A nanobody against the 8-oxo-dGTP diphosphatase MutT from Natroniella

The site on this target, the 8-oxo-dGTP diphosphatase MutT from Natroniella, poses a problem of mixed chemistry: aromatic rings on its strands lie among numerous carboxylates and a helical lysine. A binder must cover the nonpolar surface while accommodating the charges around it. All structures and binding effects described here come from computation, not measurement.

Target sequence: MIDVVAAVMVNEARQVFIAQRNKPQELAGMWEFPGGKIEEGESPKESLIREIKEELGVEIKITRFITESIYQYNFSKVRIFAYLAELSSGEIEVKEHNAASWVDLAELNNYQFVPADVEIVDQIKEELN

Starting nanobody: QVQLVESGGGLAKPGGSLRLSCVATGTISNIIMMGWYRQAPGKDRELVAEIYFNGAKDYADSVKGRFTISRDDAKNAVYLQMSDLKSEDTAVYYCNIVVVKKTSGGSKTRSYWGQGTRVTVSS

The two are predicted to dock like this:
Amino acid sequence: MIDVVAAVMVNEARQVFIAQRNKPQELAGMWEFPGGKIEEGESPKESLIREIKEELGVEIKITRFITESIYQYNFSKVRIFAYLAELSSGEIEVKEHNAASWVDLAELNNYQFVPADVEIVDQIKEELN
Amino acid sequence: QVQLVESGGGLAKPGGSLRLSCVATGTISNIIMMGWYRQAPGKDRELVAEIYFNGAKDYADSVKGRFTISRDDAKNAVYLQMSDLKSEDTAVYYCNIVVVKKTSGGSKTRSYWGQGTRVTVSS
């Protein structure tokens, strides 16, 4: 089982940041919350700050834990720890993802999320409305 | 029904030591994080230390090198060893445990808090 962190970044307009997976990754074309694997010896918060800096080139402030999502894919079993976060400095640079967008909560249903992130979508719609 | 029972607070002199304990009663599983917060008179509650499911720990800068957080998963307990105590460590200390419970409608996060244990550091 692979331990992963994900950031639900919220802006001043109460929109959430989502990103589209790119080739050659598994599930290319599907949408996700940015994040990555927790490395040996990292706390979840340390891991998330590092991953967001690497992927988006920005600093974030983590505000709270949202939920855990466990999903069994054919290629791996993942456990995602999702955190609510805010952009603290920098301008987002989409380095690896195919596309990215700030979207309203009501618009989330228009995007095909990777299965592991569906529970995160459901949770934030309950908590942020 | 989960309750957190805190103990170990009291009076210490500067440079002294105290060990705080927090034990969860009832059925509890899938602990994501356990931690200690404190609130001094006239101040906001602040983080002191956290310990995560993977054993990683975070400390407030003001306590690094002096305080150590640990856990006993068999007892659902979290501990705070406080050493080299200072007057600014005077506060009510609160235990926090965060869990995820599986339900028929998905996962739900639960946050449990203790009633607090007072620590006073004075000459």
């Amino acid at each position: 089982m692979i331990d992963v962190v994900a950031a639900v970044m919220v802006n001043e307009a109460r929109q959430v940041f989502i990103a589209q997976r790119n080739k050659p990754q598994e599930l290319a074309g599907m949408w996700e919350f940015p994040g990555g694997k927790i490395e040996e010896g990292e706390s979840p918060k340390e891991s998330l700050i590092r991953e967001i800096k690497e992927e988006l080139g920005v600093e974030i402030k983590i505000t709270r834990f949202i939920t855990e999502s466990i999903y069994q894919y054919n290629f791996s079993k993942v456990r995602i720890f999702a955190y609510l976060a805010e952009l603290s400095s920098g301008e987002i640079e989409v380095k690896e993802h195919n596309a990215a967008s700030w979207v309203d909560l009501a618009e989330l249903n228009n995007y095909q999320f990777v299965p592991a992130d569906v529970e995160i979508v459901d949770q934030i719609k309950e908590e942020l409305n | 029904q989960v309750q957190l029972v805190e103990s170990g607070g009291g009076l210490a002199k500067p440079g002294g030591s105290l060990r705080l304990s927090c034990v969860a009663t009832g059925t509890i599983s899938n602990i994501i994080m356990m931690g200690w917060y404190r609130q001094a008179p006239g101040k906001d509650r602040e983080l002191v230390a956290e310990i995560y499911f993977n054993g990683a720990k975070d400390y407030a800068d003001s306590v690094k090198g002096r305080f150590t957080i640990s856990r006993d998963d068999a007892k659902n307990a979290v501990y705070l060893q406080m050493s080299d105590l200072k007057s600014e460590d005077t506060a009510v200390y609160y235990c926090n445990i965060v869990v995820v419970k599986k339900t028929s409608g998905g996962s739900k996060t639960r946050s449990y808090w203790g009633q607090g244990t007072r620590v006073t550091v004075s000459s």

Residues are numbered sequentially along each chain, not by an antibody convention. Every swap is on the binder and is made in the working design, the best one so far.

(1) Tyr52Asp replaces a CDR2 ring that rests against target Ser43 and Pro44. Predicted binding by this variant trails that of the working design, which is kept. No reliable pose emerges; a small carboxylate is probably a poor cover for the proline ring.

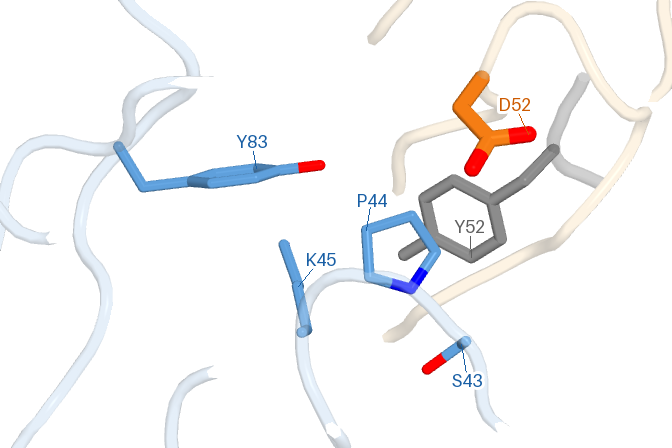
Tyr52Asp near target Ser43, Pro44, Lys45 and Tyr83, with the old side chain in gray, the new one in orange and target residues in blue. Each close-up shows one of several predicted models, with close polar atoms joined by dashes; the text goes by what most predictions agree on, which may be fewer bonds.

(2) Lys102Asn changes a CDR3 residue that only grazes target Glu68 and Ile70. The model suggests that the swap hinders recognition, and it is dropped. The binder's placement becomes uncertain. Such slight contacts explain little, though asparagine may be too short to engage Glu68.

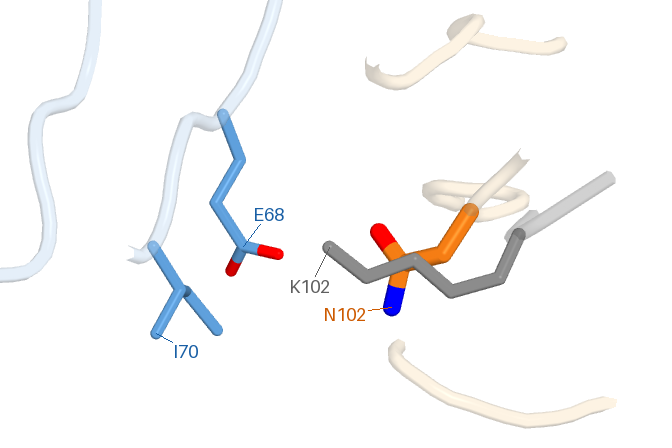
Lys102Asn near target Glu68 and Ile70, with the variant overlaid on the earlier pose.

(3) Tyr52Phe removes the hydroxyl from the ring lying on target Ser43 and Pro44. The predicted interaction is reinforced, and this becomes the working design. Phe52 keeps those contacts and adds target Lys45, while binder Lys102 gains a hydrogen bond to the backbone of target Glu68. A wholly nonpolar ring may fit better against the proline and the lysine's hydrocarbon stem.

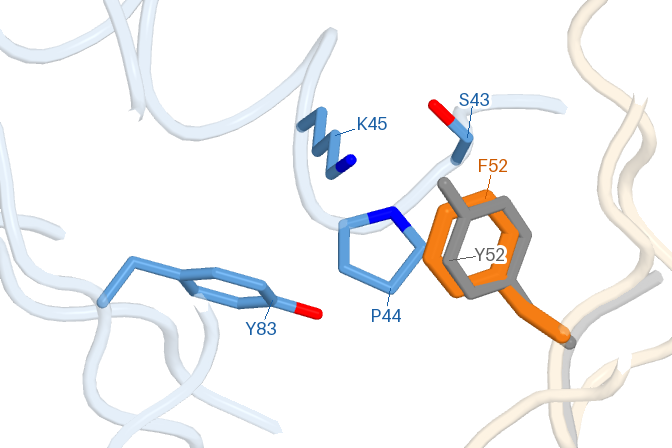
Tyr52Phe near target Ser43, Pro44, Lys45 and Tyr83.

(4) Thr109Asp alters a CDR3 residue that contacts target Phe65 and hydrogen-bonds to the backbone of target Ile66. Modelled binding is diminished, so threonine stays. Asp109 still meets Phe65 but lacks the hydrogen bond and sits near target Glu127, where repulsion is likely. Binder Asn30 also loses its hydrogen bond to target Glu68.

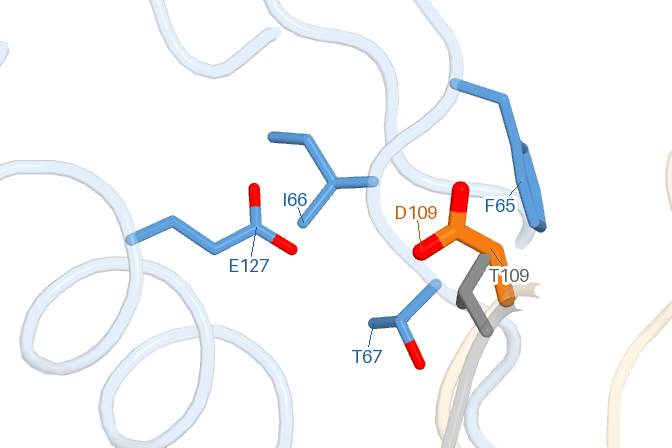
Thr109Asp near target Phe65, Ile66, Thr67 and Glu127.

(5) Glu50Asp/Phe53Leu/Asp58Glu acts on CDR2. Glu50 forms a salt bridge with target Lys45, Phe53 lies on target Pro44 and Phe81, and Asp58 hydrogen-bonds to target Ser43 near the like charge of target Glu46. Predicted affinity decreases sharply, and the set is discarded. No dependable pose remains. A shortened salt-bridge partner, a missing ring or a carboxylate reaching closer to Glu46 could each contribute.

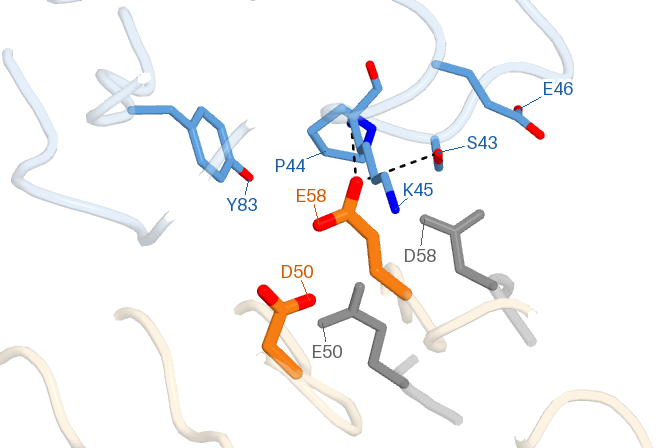
Asp58Glu and Glu50Asp near target Ser43, Pro44, Lys45, Glu46 and Tyr83.

(6) Phe53Ile puts a branched side chain in place of the ring on target Pro44 and Phe81. Computed binding falls below that of the working design, which stands. Ile53 finds no lasting contact and the pose shifts: binder Phe52 moves from target Ser43 to Phe65 and Phe81, and binder Glu50 loses its salt bridge. A flat ring at position 53 appears to help hold CDR2 in place.

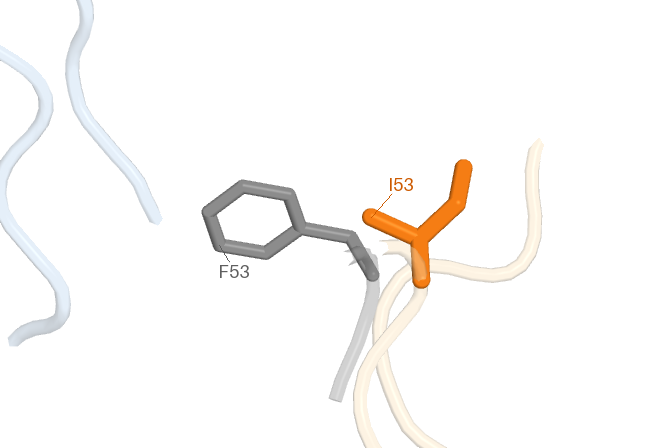
Phe53Ile, with the earlier binder overlaid on the variant's pose.

(7) Met33Glu introduces a charge at a CDR1 position with no consistent target contact. The model suggests enhanced recognition, and the swap is carried forward. Glu33 hydrogen-bonds to target Tyr83, with target Lys45 nearby. The gain plausibly comes from giving an idle position a polar partner.

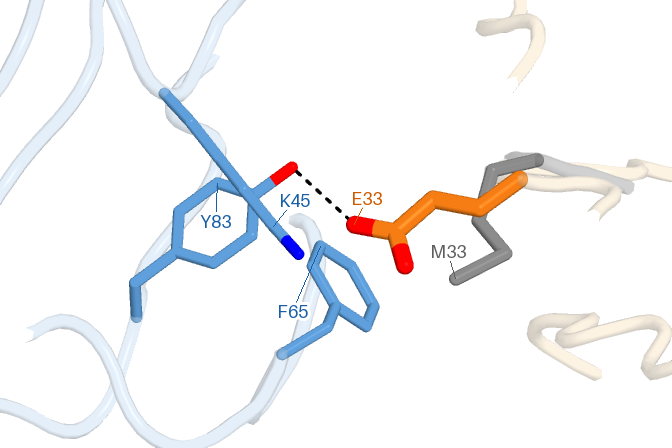
Met33Glu near target Lys45, Phe65 and Tyr83.

(8) Lys102Tyr/Ser107Ala/Thr109Ser changes CDR3. Lys102 now forms a salt bridge with target Glu68, Ser107 hydrogen-bonds to target Glu119 and Gln123, and Thr109 meets target Phe65 and the Ile66 backbone. The computed interaction is strengthened, and all three swaps enter the working design. Tyr102 lies against Glu68 and hydrogen-bonds to it, the Ala107 backbone bonds to target Thr67 and Glu119, and Ser109 keeps the threonine's contacts. Binder Gly105 and Lys108 gain hydrogen bonds to Gln123. The loop seems better seated, but no single swap can be credited.

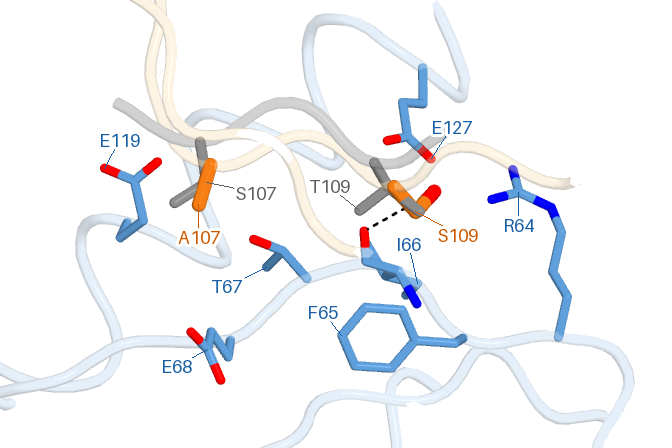
Ser107Ala and Thr109Ser near target Phe65, Ile66, Thr67 and Glu119.

(9) Glu33Arg/Phe53Tyr/Val98Thr spans all three CDRs. In the working design, Glu33 pairs with target Lys45 as well as Tyr83, Phe53 contacts target Pro44 and Phe81, and Val98 rests on target Phe65. Predicted binding is greatly diminished, and none is retained. The complex has no trustworthy pose. Charge reversal beside Lys45 is a likely cause, although a hydroxyl against Phe65 may also cost something.

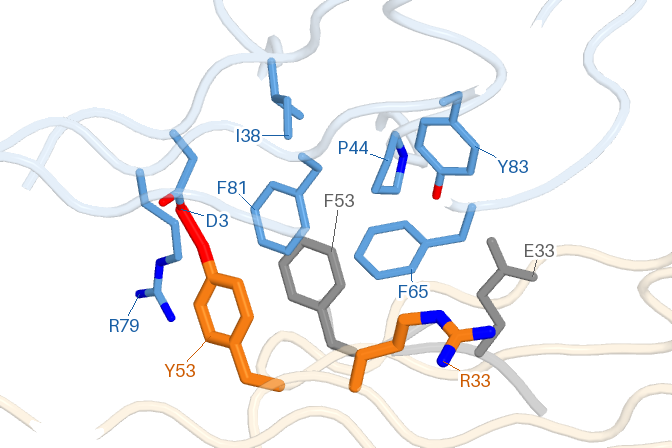
Phe53Tyr and Glu33Arg near target Pro44, Phe65, Phe81 and Tyr83.

(10) Tyr102Glu/Gly106Ala/Ser109Gln returns to CDR3, where Tyr102 engages target Glu68, Gly106 brushes target Glu119 and Gln123, and Ser109 meets target Phe65 and the Ile66 backbone. Expected affinity drops far below that of the working design, which is unchanged. Glu102 holds no contact, Ala106 just skims Glu119, and Gln109 touches Phe65 and Ile66 without the hydrogen bond. Binder Gly105 and Lys108 lose their hydrogen bonds to Gln123. Repulsion from Glu68 and crowding of the loop are both plausible.

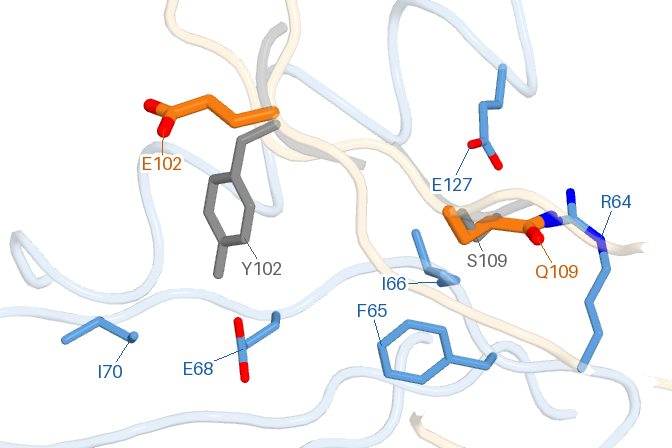
Ser109Gln and Tyr102Glu near target Phe65, Ile66, Glu68 and Ile70.

(11) Asn54Leu replaces a CDR2 amide that hydrogen-bonds to the backbone of target Glu42. Predicted binding lags far behind the working design, so asparagine remains. The model cannot place the variant confidently. Leucine is similar in size but cannot make that bond, which suggests that the amide matters.

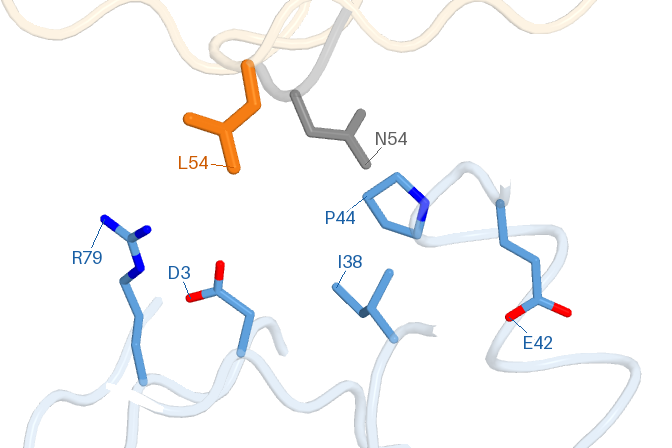
Asn54Leu near target Ile38, Glu42 and Pro44.

(12) Glu33Leu/Gly105His/Ala107Gln changes the partner of target Lys45 and Tyr83, along with two residues whose backbones bond to the target: Gly105 to Gln123, and Ala107 to Thr67 and Glu119. The model suggests severely hindered recognition, and the set is dropped. No convincing pose is found. Loss of the carboxylate, added bulk in CDR3 or both may be responsible.

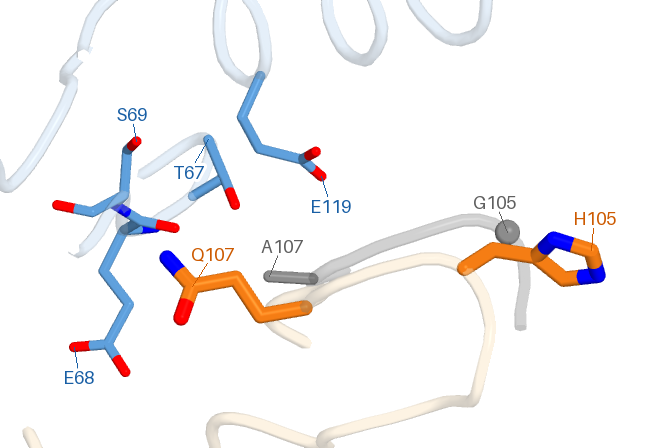
Ala107Gln and Gly105His near target Thr67, Glu68, Ser69 and Glu119, with the variant overlaid on the earlier pose.

(13) Asn54Tyr puts a ring in place of the amide bonded to the target Glu42 backbone. The predicted interaction is badly undermined, and the swap is not kept. The pose is again unresolved. Tyrosine can donate a hydrogen bond, but probably from too far out to replace asparagine.

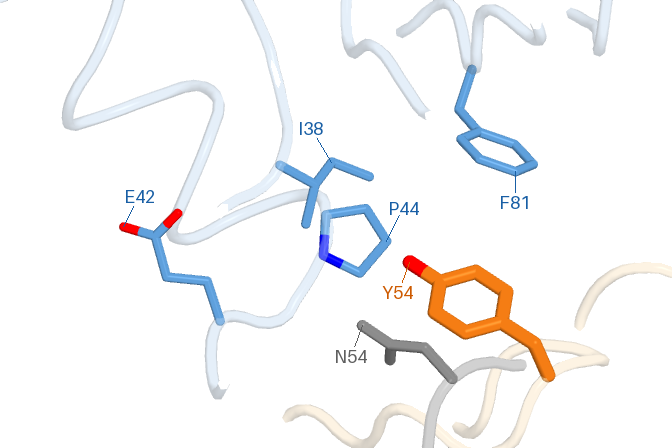
Asn54Tyr near target Ile38, Glu42, Pro44 and Phe81.

(14) Phe53Trp/Ala107Leu/Ser109Pro alters the ring on target Pro44 and Phe81, the residue bonded to target Thr67 and Glu119, and the serine bonded to the target Ile66 backbone. Modelled binding is much diminished, and the working design stands. Trp53 extends to target Ile38, but Leu107 merely grazes Thr67, and Pro109 touches target Ile66 and Gln123 without hydrogen bonding. Binder Asn54 loses its bond to target Glu42, and binder Tyr102 leaves target Glu68. The added nonpolar contact apparently cannot offset these losses.

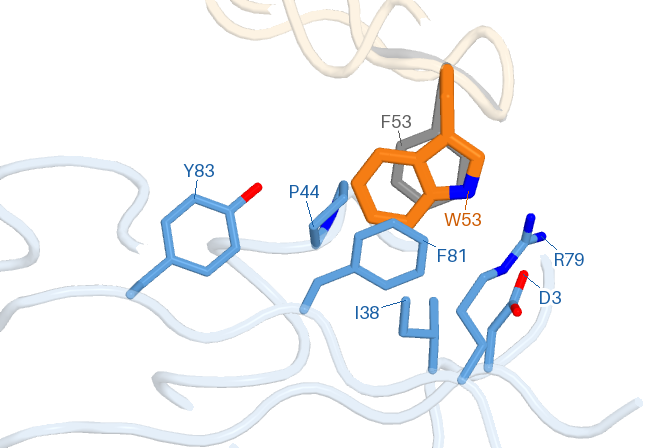
Phe53Trp near target Ile38, Pro44, Phe81 and Tyr83.

(15) Phe53Tyr, on its own, adds a hydroxyl to the ring on target Pro44 and Phe81. Predicted affinity roughly matches that of the working design, which keeps phenylalanine. Tyr53 preserves the packing and hydrogen-bonds to target Asp3, perhaps only repaying the cost of removing water from these groups. This points to the other swaps as the source of the loss in variant 9.

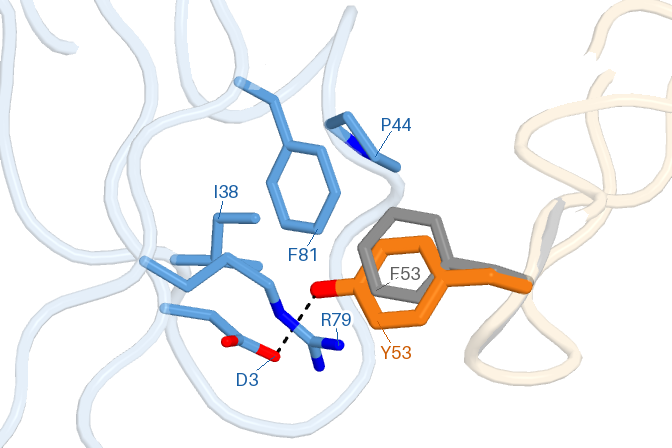
Phe53Tyr near target Asp3, Pro44 and Phe81.

(16) Phe52Asn substitutes a small amide for the ring covering target Ser43, Pro44 and Lys45. Computed binding trails that of the working design, so the ring stays. Asn52 reaches only Pro44. Binder Phe53 picks up target Ile38, but binder Glu33 loses its bond to target Tyr83. Reduced coverage is the likely cause.

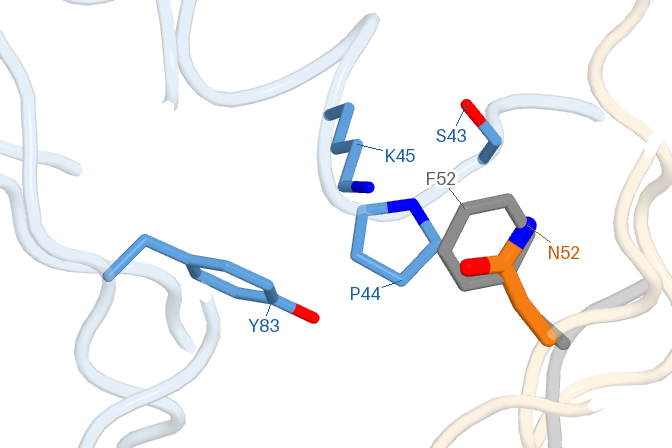
Phe52Asn near target Ser43, Pro44, Lys45 and Tyr83.

(17) Ile32Met changes a CDR1 residue set against target Phe65 and Phe81. The model suggests poorer recognition, and isoleucine is retained. Met32 touches the same rings, and binder Ser109 even gains a hydrogen bond to the Phe65 backbone. The contacts do not explain the decline, though methionine's flexibility may play a part.

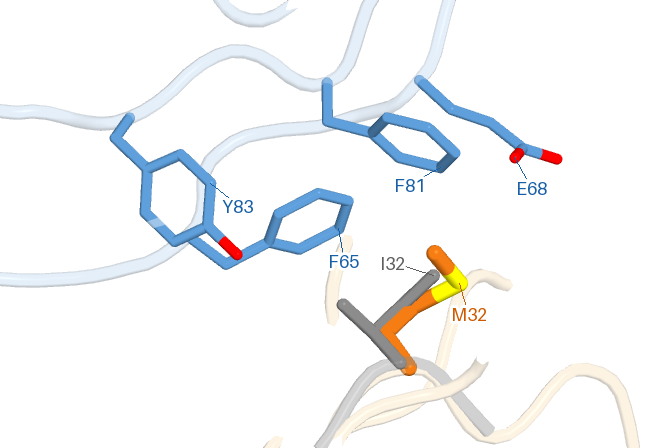
Ile32Met near target Phe65, Glu68, Phe81 and Tyr83.

(18) Phe52Arg brings a positive charge to the position over target Ser43, Pro44 and Lys45. The predicted interaction is strongly weakened, and the swap is discarded. No stable placement is identified. Arginine gives up the aromatic packing and probably repels Lys45.

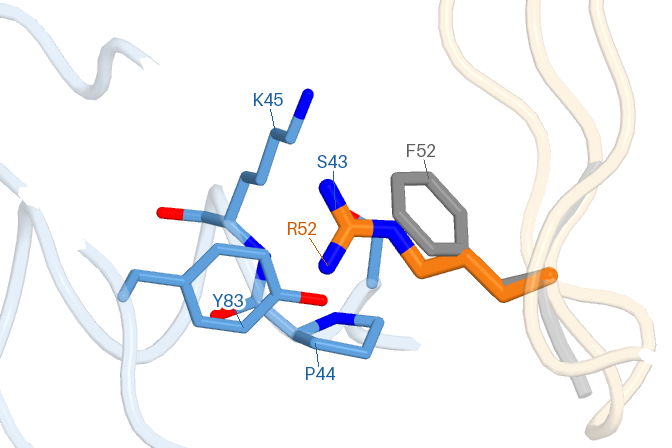
Phe52Arg near target Ser43, Pro44, Lys45 and Tyr83, with the variant overlaid on the earlier pose.

The best design overall is variant 8, which carries Met33Glu/Tyr52Phe/Lys102Tyr/Ser107Ala/Thr109Ser. Its predicted binding is far better than that of the starting nanobody, and its interface is modelled with confidence.

Final sequence: QVQLVESGGGLAKPGGSLRLSCVATGTISNIIEMGWYRQAPGKDRELVAEIFFNGAKDYADSVKGRFTISRDDAKNAVYLQMSDLKSEDTAVYYCNIVVVKYTSGGAKSRSYWGQGTRVTVSS

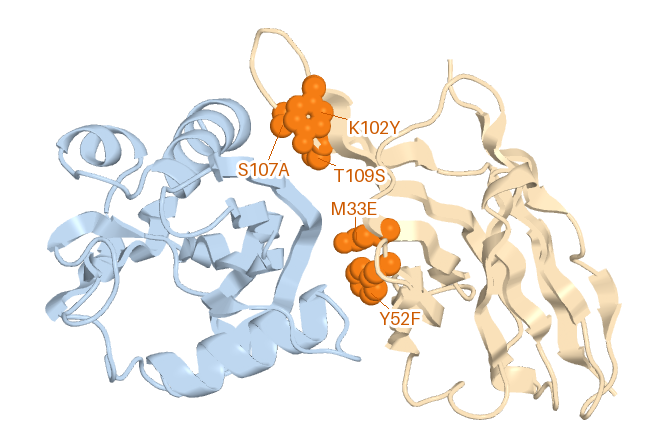
The final complex, with the target in pale blue, the binder in pale orange and side chains that differ from the start as orange spheres.

The predictions favor nonpolar cover for the target's rings, bordered by well-matched polar groups. On the binder, that means phenylalanine at 52 over target Ser43, Pro44 and Lys45, phenylalanine or tyrosine at 53 against target Pro44 and Phe81, and isoleucine at 32 on target Phe65 and Phe81. Binder Val98 and Val100 also cover Phe65, though neither is tested alone. Binder Glu33 and Glu50 pair with target Lys45, with Glu33 also bonding to target Tyr83, and binder Asn54 supplies a compact donor for the target Glu42 backbone.

In CDR3, the predictions favor Tyr102 on target Glu68 together with small residues at 105 to 107 and 109, which let the loop hydrogen-bond to target Ile66, Thr67, Glu119 and Gln123. This evidence comes mostly from combined swaps. They disfavor small polar or charged residues at binder position 52, isoleucine at 53, leucine or tyrosine at 54, positive charge beside target Lys45, and new carboxylates facing target Glu127 or, less certainly, Glu68.